The nanobody covered two adjoining surfaces of Paenibacillus coenzyme PQQ synthesis protein D (PqqD): the exposed edge of a β-strand, and a helical face where hydrophobic side chains lay among aspartates and a histidine. All structures and binding effects described here were predicted by computation, and none was measured in a laboratory.

Target sequence: MASYIHKEKFEVLELDGESVILNADAFMVTTLNEVGSFCWSLLHEPCTIRQMIQTVQTHYAVEDESIEQDIEQFVTHLMDCGLIRHAS

Starting nanobody (VHH): QVQLQESGGGLVQAGGSLRLSCAKSGRTSGPLNMGWFRQAPGKEREFVAAISPNGFITNYADSVKGRFTILRDKGMNTAYLQMNSLEPEDTAVYYCAAGLILSPREEAWEFWGQGTQVTVSS

Numbering is sequential along each chain, not by an antibody scheme. In the starting model, binder Phe56, Thr58, Tyr60 and Asp62 paired backbone to backbone with target Asn33, Thr31, Val29 and Phe27, respectively. Side chains from all three CDR loops met the helical stretch from target Asp70 to Cys81. Each candidate was made from, and compared with, the working design, meaning the best sequence up to that point.

## Candidate 1: Pro104Ser

Serine replaced Pro104 in CDR3, which rested against target Met28. The modelled interface after Pro104Ser was plausibly as stable as before, and proline was retained. Serine also touched Met28, suggesting that this contact did not require the rigid proline ring.

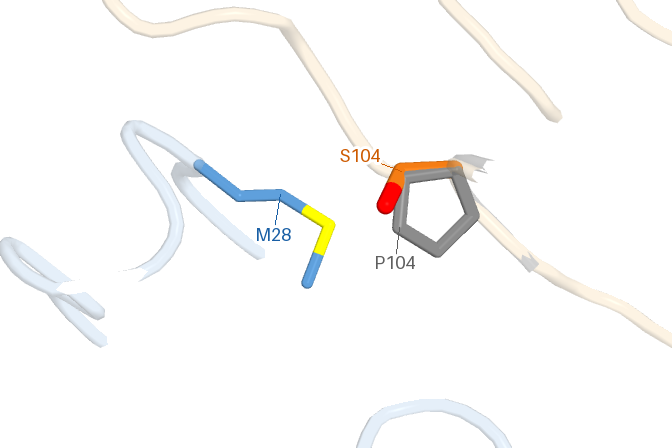
Pro104Ser beside target Met28, with the old side chain in gray, the new one in orange and the target in blue. These views use one predicted model apiece and draw its polar contacts as dashes; the description keeps to bonds found in a majority of the models.

## Candidate 2: Asn59Phe

Asn59 in CDR2, which lay against target Met28 and hydrogen-bonded to Thr30, became phenylalanine. What this produced was much weaker predicted binding, so it was dropped. The variant could not be placed reliably on the target. A phenyl ring cannot replace the amide's hydrogen bond and may also have crowded the strand pairing.

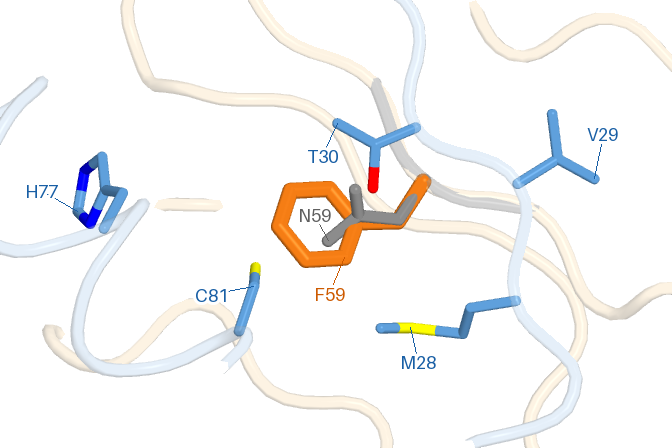
Asn59Phe laid onto the earlier design's pose, with target Met28, Val29, Thr30, His77 and Cys81.

## Candidate 3: Phe56His

Histidine replaced Phe56 in CDR2, whose ring sat against target Val35, Asp70 and Phe74. The variant's computed affinity was seemingly lower than that of the working design, and phenylalanine stayed. No dependable bound structure emerged, but a smaller, more polar ring probably suited the hydrophobic valine and phenylalanine less well.

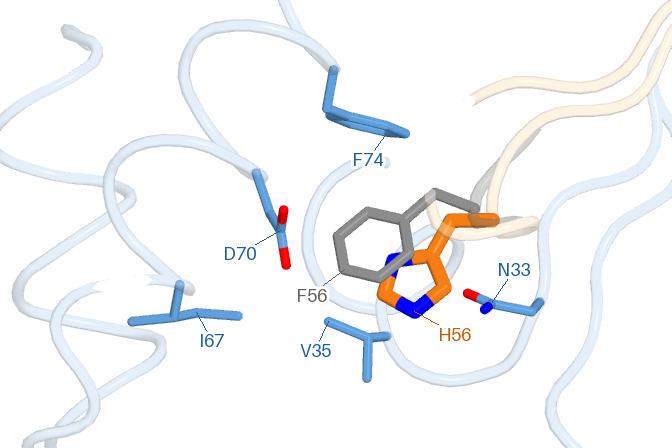
Phe56His laid onto the earlier design's pose, with target Asn33, Val35, Ile67, Asp70 and Phe74.

## Candidate 4: Asn54Ser

Asn54 in CDR2, which touched target Asp70 and hydrogen-bonded to it, was shortened to serine. As a result, predicted affinity decreased sharply, and the substitution was discarded. The binding geometry was left uncertain. Serine can donate a hydrogen bond, but it may not have reached the carboxylate.

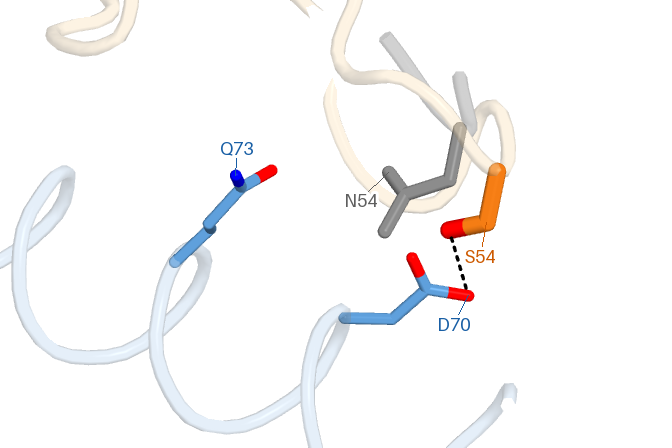
Asn54Ser with target Asp70 and Gln73.

## Candidate 5: Ser52Thr

Threonine replaced Ser52, a CDR2 residue that only grazed target His77. Carrying Ser52Thr, the binder formed a stronger predicted interaction and became the working design. Thr52 now packed against His77. The added methyl group probably filled a small gap beside the imidazole ring without giving up the hydroxyl.

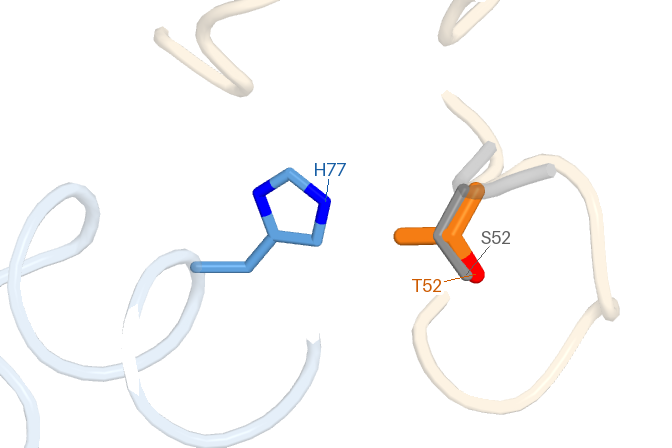
Ser52Thr with target His77.

## Candidate 6: Leu102Phe

Leu102 in CDR3, which contacted target His77 and Cys81, became phenylalanine. The modelled interface was plausibly about as stable as before, so leucine remained. The ring met the same two residues. There was apparently room for a larger hydrophobic group, but little to gain from it.

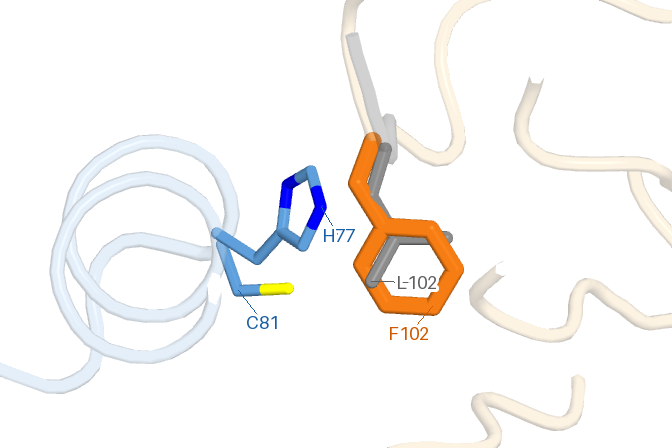
Leu102Phe with target His77 and Cys81.

## Candidate 7: Thr58Arg

Arginine replaced Thr58 in CDR2, whose backbone hydrogen-bonded to that of target Thr31. The substitution produced much tighter predicted binding and joined Ser52Thr in the working design. Arg58 kept the backbone bond and showed no new partner in this model, so the contacts did not explain the gain. Attraction between its positive charge and this acidic target was one possibility.

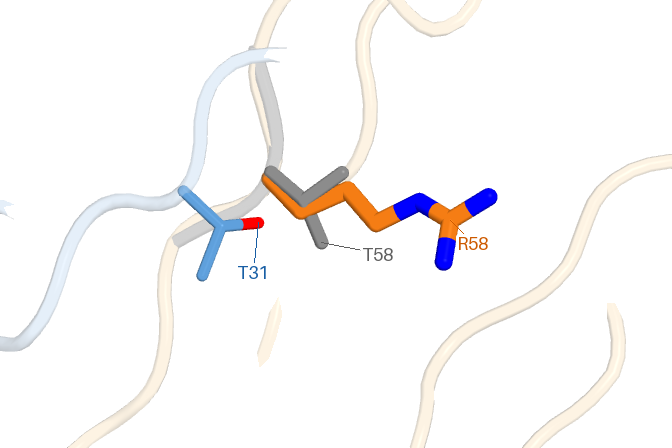
Thr58Arg with target Thr31.

## Candidate 8: Asn33Lys

The binder's own Asn33, in CDR1, hydrogen-bonded to target His77 and was changed to lysine. The variant's predicted affinity appeared far lower than that of the working design, and asparagine was kept. The model settled on no trustworthy arrangement. A long, charged side chain may have fitted poorly where a short, neutral amide had met the histidine.

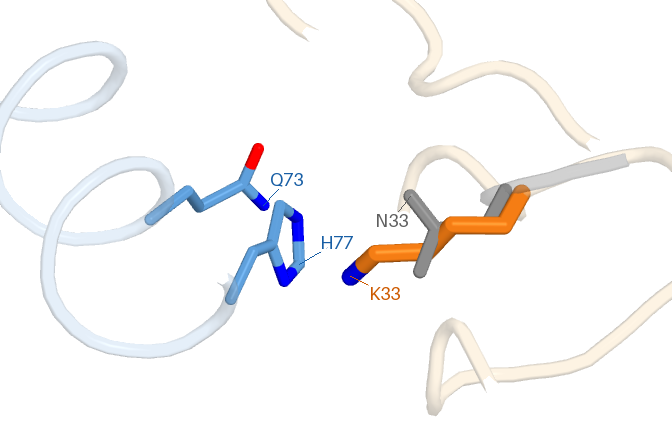
Binder Asn33Lys with target Gln73 and His77.

## Candidate 9: Gly55Arg and Leu102Ile

Gly55 in CDR2, in marginal contact with target Asn33, became arginine, while Leu102, against target His77 and Cys81, became isoleucine. With both substitutions, expected affinity fell steeply, and neither was adopted. The complex was too uncertain to inspect. Lost backbone freedom at 55 or altered branching at 102 could have contributed, but this candidate could not separate them.

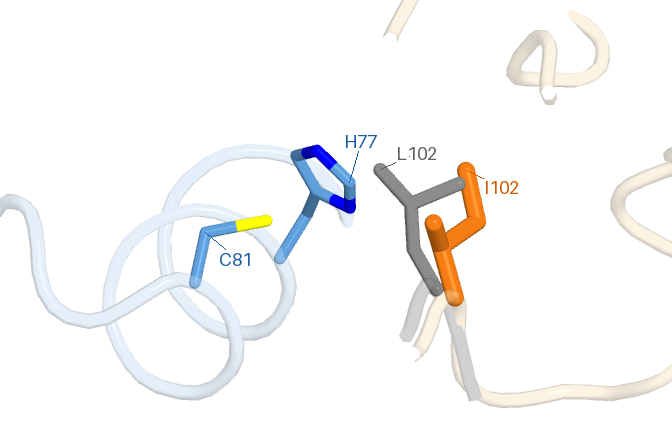
Leu102Ile with target His77 and Cys81.

## Candidate 10: Phe56Thr

Threonine replaced Phe56, removing the ring that covered target Val35, Asp70 and Phe74. Carrying Phe56Thr, the binder formed a far weaker predicted interaction than the working design, which stood. Its position on the target was unresolved. Threonine was probably too short and polar to cover the hydrophobic patch.

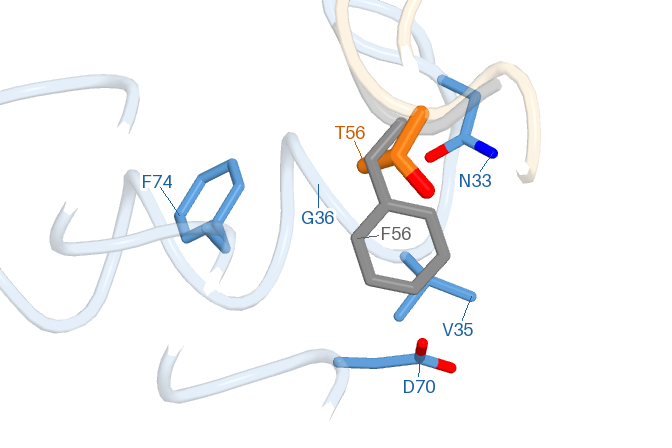
Phe56Thr laid onto the earlier design's pose, with target Asn33, Val35, Gly36, Asp70 and Phe74.

## Candidate 11: Asn54Gly

Glycine replaced Asn54, the hydrogen-bond partner of target Asp70. The modelled interface after Asn54Gly was plausibly much less stable, and the candidate was set aside. Gly54 only brushed target Asn33 and Asp70, and the hydrogen bond was gone. That loss was the likely cause, perhaps compounded by a more flexible loop.

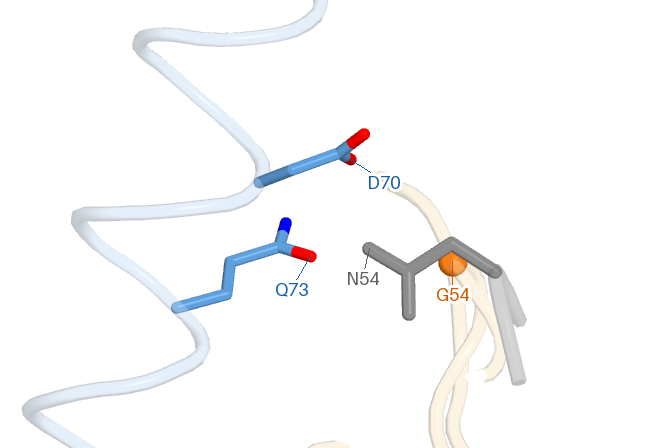
Asn54Gly with target Asp70 and Gln73.

## Candidate 12: Asn54Phe

Phenylalanine took the place of Asn54 and the amide it offered to target Asp70. What Asn54Phe produced was far weaker computed binding, so asparagine stayed. No credible complex was obtained. Serine, glycine and phenylalanine had all fared badly, suggesting that the aspartate needed a hydrogen-bond donor of suitable length and shape.

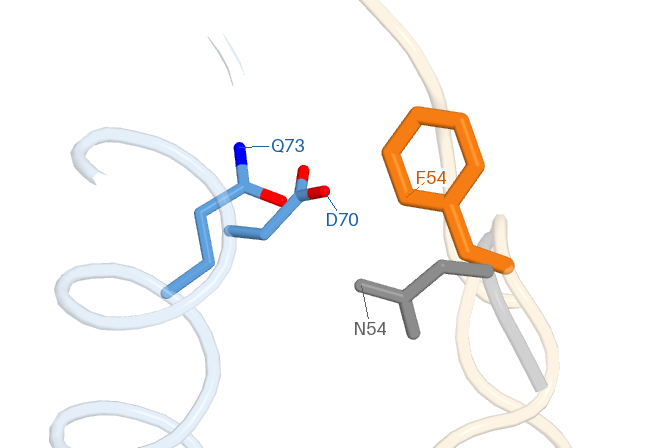
Asn54Phe with target Asp70 and Gln73.

## Candidate 13: Leu102Ile

Leu102, lying against target His77 and Cys81, became isoleucine, this time alone. The variant's predicted affinity was seemingly far below that of the working design, and leucine was retained. Ile102 made no consistent contact with the target, although binder Asn54 gained packing against Asp70.

Leucine and phenylalanine both branch farther from the backbone than isoleucine, so β-branching may have kept the side chain from reaching the helix. This substitution alone could have accounted for the loss in candidate 9, leaving the effect of Gly55Arg unknown.

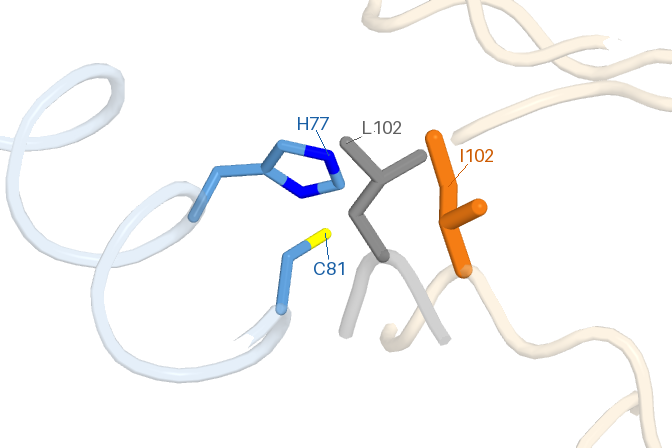
Leu102Ile beside target His77 and Cys81.

## Candidate 14: Phe56Gly and Asn59Glu

Phe56, over target Val35, Asp70 and Phe74, became glycine, and Asn59, which met target Met28 and Thr30, became glutamate. As a result, predicted affinity decreased greatly, and the pair was rejected.

Gly56 kept only its backbone bond to target Asn33. Glu59 still hydrogen-bonded to Thr30 and packed against Met28, Thr30 and Cys81. Elsewhere, binder Arg58 gained packing against target Thr31, while Ile57 lost target Leu78 and Leu102 lost target Cys81. Reduced hydrophobic contact was a likely cause, though neither substitution was tested alone.

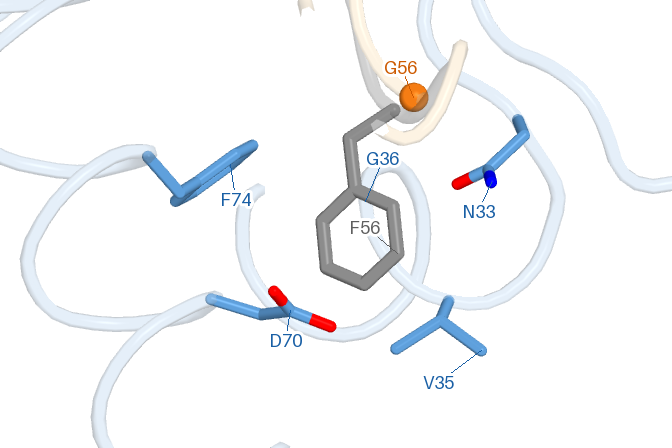
Phe56Gly with target Asn33, Val35, Gly36, Asp70 and Phe74.

## Candidate 15: Arg58His and Leu102Ile

Histidine replaced Arg58, backbone-paired with target Thr31, and isoleucine replaced Leu102, beside target His77 and Cys81. Carrying both, the binder was predicted to interact far more weakly than the working design, which was kept. No reliable binding mode was found. Because Leu102Ile had been so costly alone, this said little about histidine at 58.

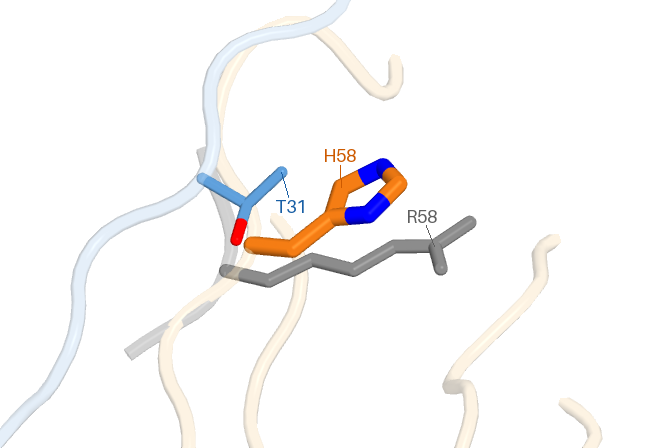
Arg58His with target Thr31.

## Candidate 16: Phe56Tyr

Phe56Tyr added a hydroxyl to the ring that contacted target Val35, Asp70 and Phe74. The computed interface was plausibly as stable as before, and the substitution was not carried forward. Tyr56 preserved those contacts and the backbone bond to target Asn33, and also leaned on that asparagine. The ring probably did the work, with the hydroxyl merely tolerated.

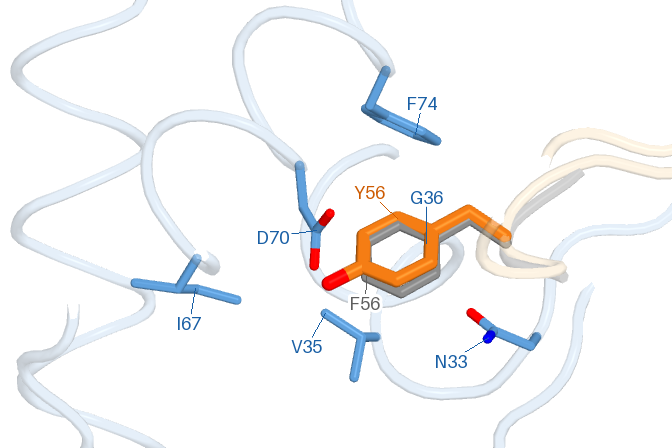
Phe56Tyr with target Asn33, Val35, Gly36, Ile67, Asp70 and Phe74.

## Candidate 17: Phe56Met and Leu100Gly

Methionine replaced Phe56 over target Val35, Asp70 and Phe74, and glycine replaced Leu100, a CDR3 residue that scarcely reached target His77. Together they produced tighter predicted binding, and both entered the working design.

Met56 kept the backbone bond to target Asn33 and packed against Asn33, Val35 and Phe74, but no longer against Asp70. Gly100 remained at the fringe of His77. A flexible hydrophobic chain may have fitted the patch better, or glycine may have eased the CDR3 conformation. Neither substitution was isolated, so the gain belonged to the pair.

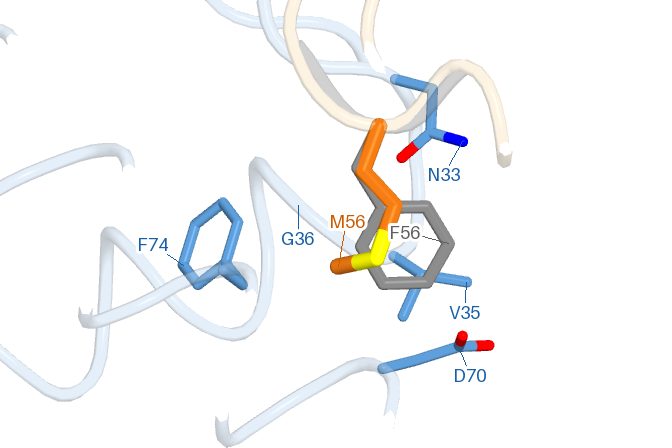
Phe56Met with target Asn33, Val35, Gly36, Asp70 and Phe74.

## Candidate 18: Thr52Gln and Gly55Asn

Thr52, packed against target His77, became glutamine, and Gly55, just within reach of target Asn33, became asparagine. The variant's expected affinity seemed much lower than that of the working design, and both were discarded. The new residues kept those respective contacts, but binder Leu102 lost its packing against target Cys81. The longer glutamine may have displaced CDR3, or replacing glycine may have strained the CDR2 turn.

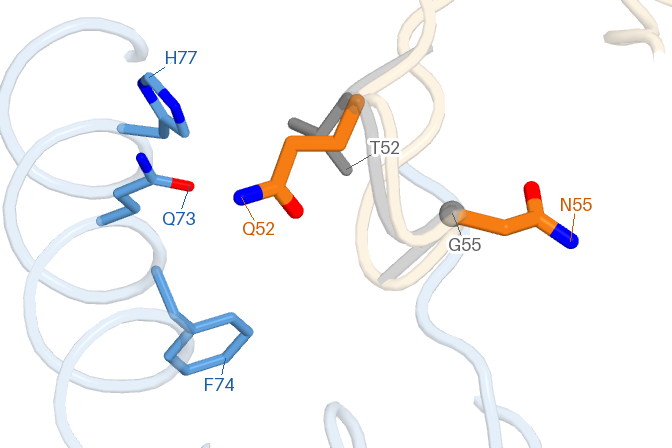
Thr52Gln and Gly55Asn with target Gln73, Phe74 and His77.

## Candidate 19: Ile57Asn

Asparagine replaced Ile57 in CDR2, which nestled among target Leu32, Phe74 and Leu78. As a result, computed affinity dropped sharply, and isoleucine stayed. The variant had no well-defined placement on the target. Burying an amide among nonpolar side chains would probably have cost its hydrogen bonds to water with little in return.

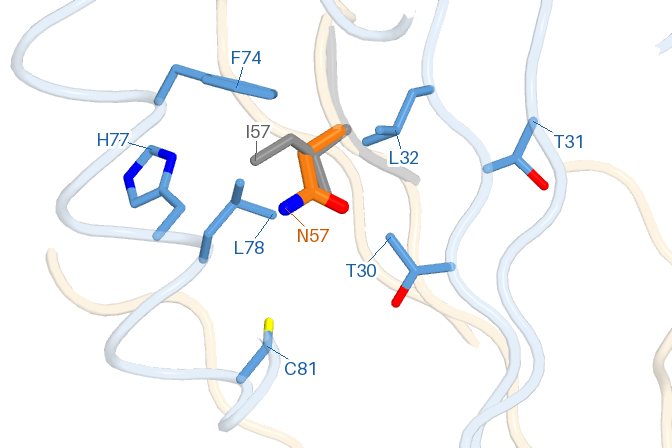
Ile57Asn with target Thr30, Thr31, Leu32, Phe74, His77, Leu78 and Cys81.

## The resulting design

Candidate 17 was the best overall. It carried Ser52Thr, Phe56Met, Thr58Arg and Leu100Gly, and its predicted binding was far better than that of the starting nanobody.

Final sequence: QVQLQESGGGLVQAGGSLRLSCAKSGRTSGPLNMGWFRQAPGKEREFVAAITPNGMIRNYADSVKGRFTILRDKGMNTAYLQMNSLEPEDTAVYYCAAGGILSPREEAWEFWGQGTQVTVSS

Its interface was modelled with confidence. Binder Arg58 here formed a salt bridge with target Glu18 and a further hydrogen bond to Thr31. These offered a possible explanation for the large gain from Thr58Arg, although they had not appeared when the substitution was first made.

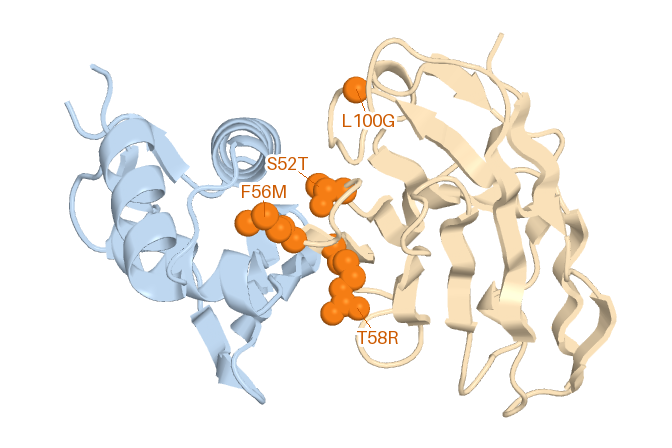
The final complex, with the target in pale blue, the binder in pale orange and the side chains that differ from the start as orange spheres.

## What the predictions favored

Along the target's strand edge, the favored design kept backbone pairing through binder positions 56, 58, 60 and 62. On that scaffold, the predictions strongly preferred arginine to threonine at 58, near target Glu18, and asparagine to phenylalanine at 59, opposite target Thr30.

The hydrophobic patch around target Phe74 favored isoleucine at binder position 57 and a sizeable, mostly nonpolar side chain at 56. Phenylalanine and tyrosine served about equally, and methionine did better when accompanied by Gly100. Along the helix, the models favored Asn54 as a donor to target Asp70, Thr52 against target His77, and leucine or phenylalanine at 102 over His77 and Cys81. Position 104 accepted proline or serine.

The predictions argued against serine, glycine or phenylalanine at binder position 54, histidine or threonine at 56, asparagine at 57, lysine at 33 and isoleucine at 102. Gly55 was replaced only in pairs that fared poorly, so keeping it was a precaution rather than a demonstrated need.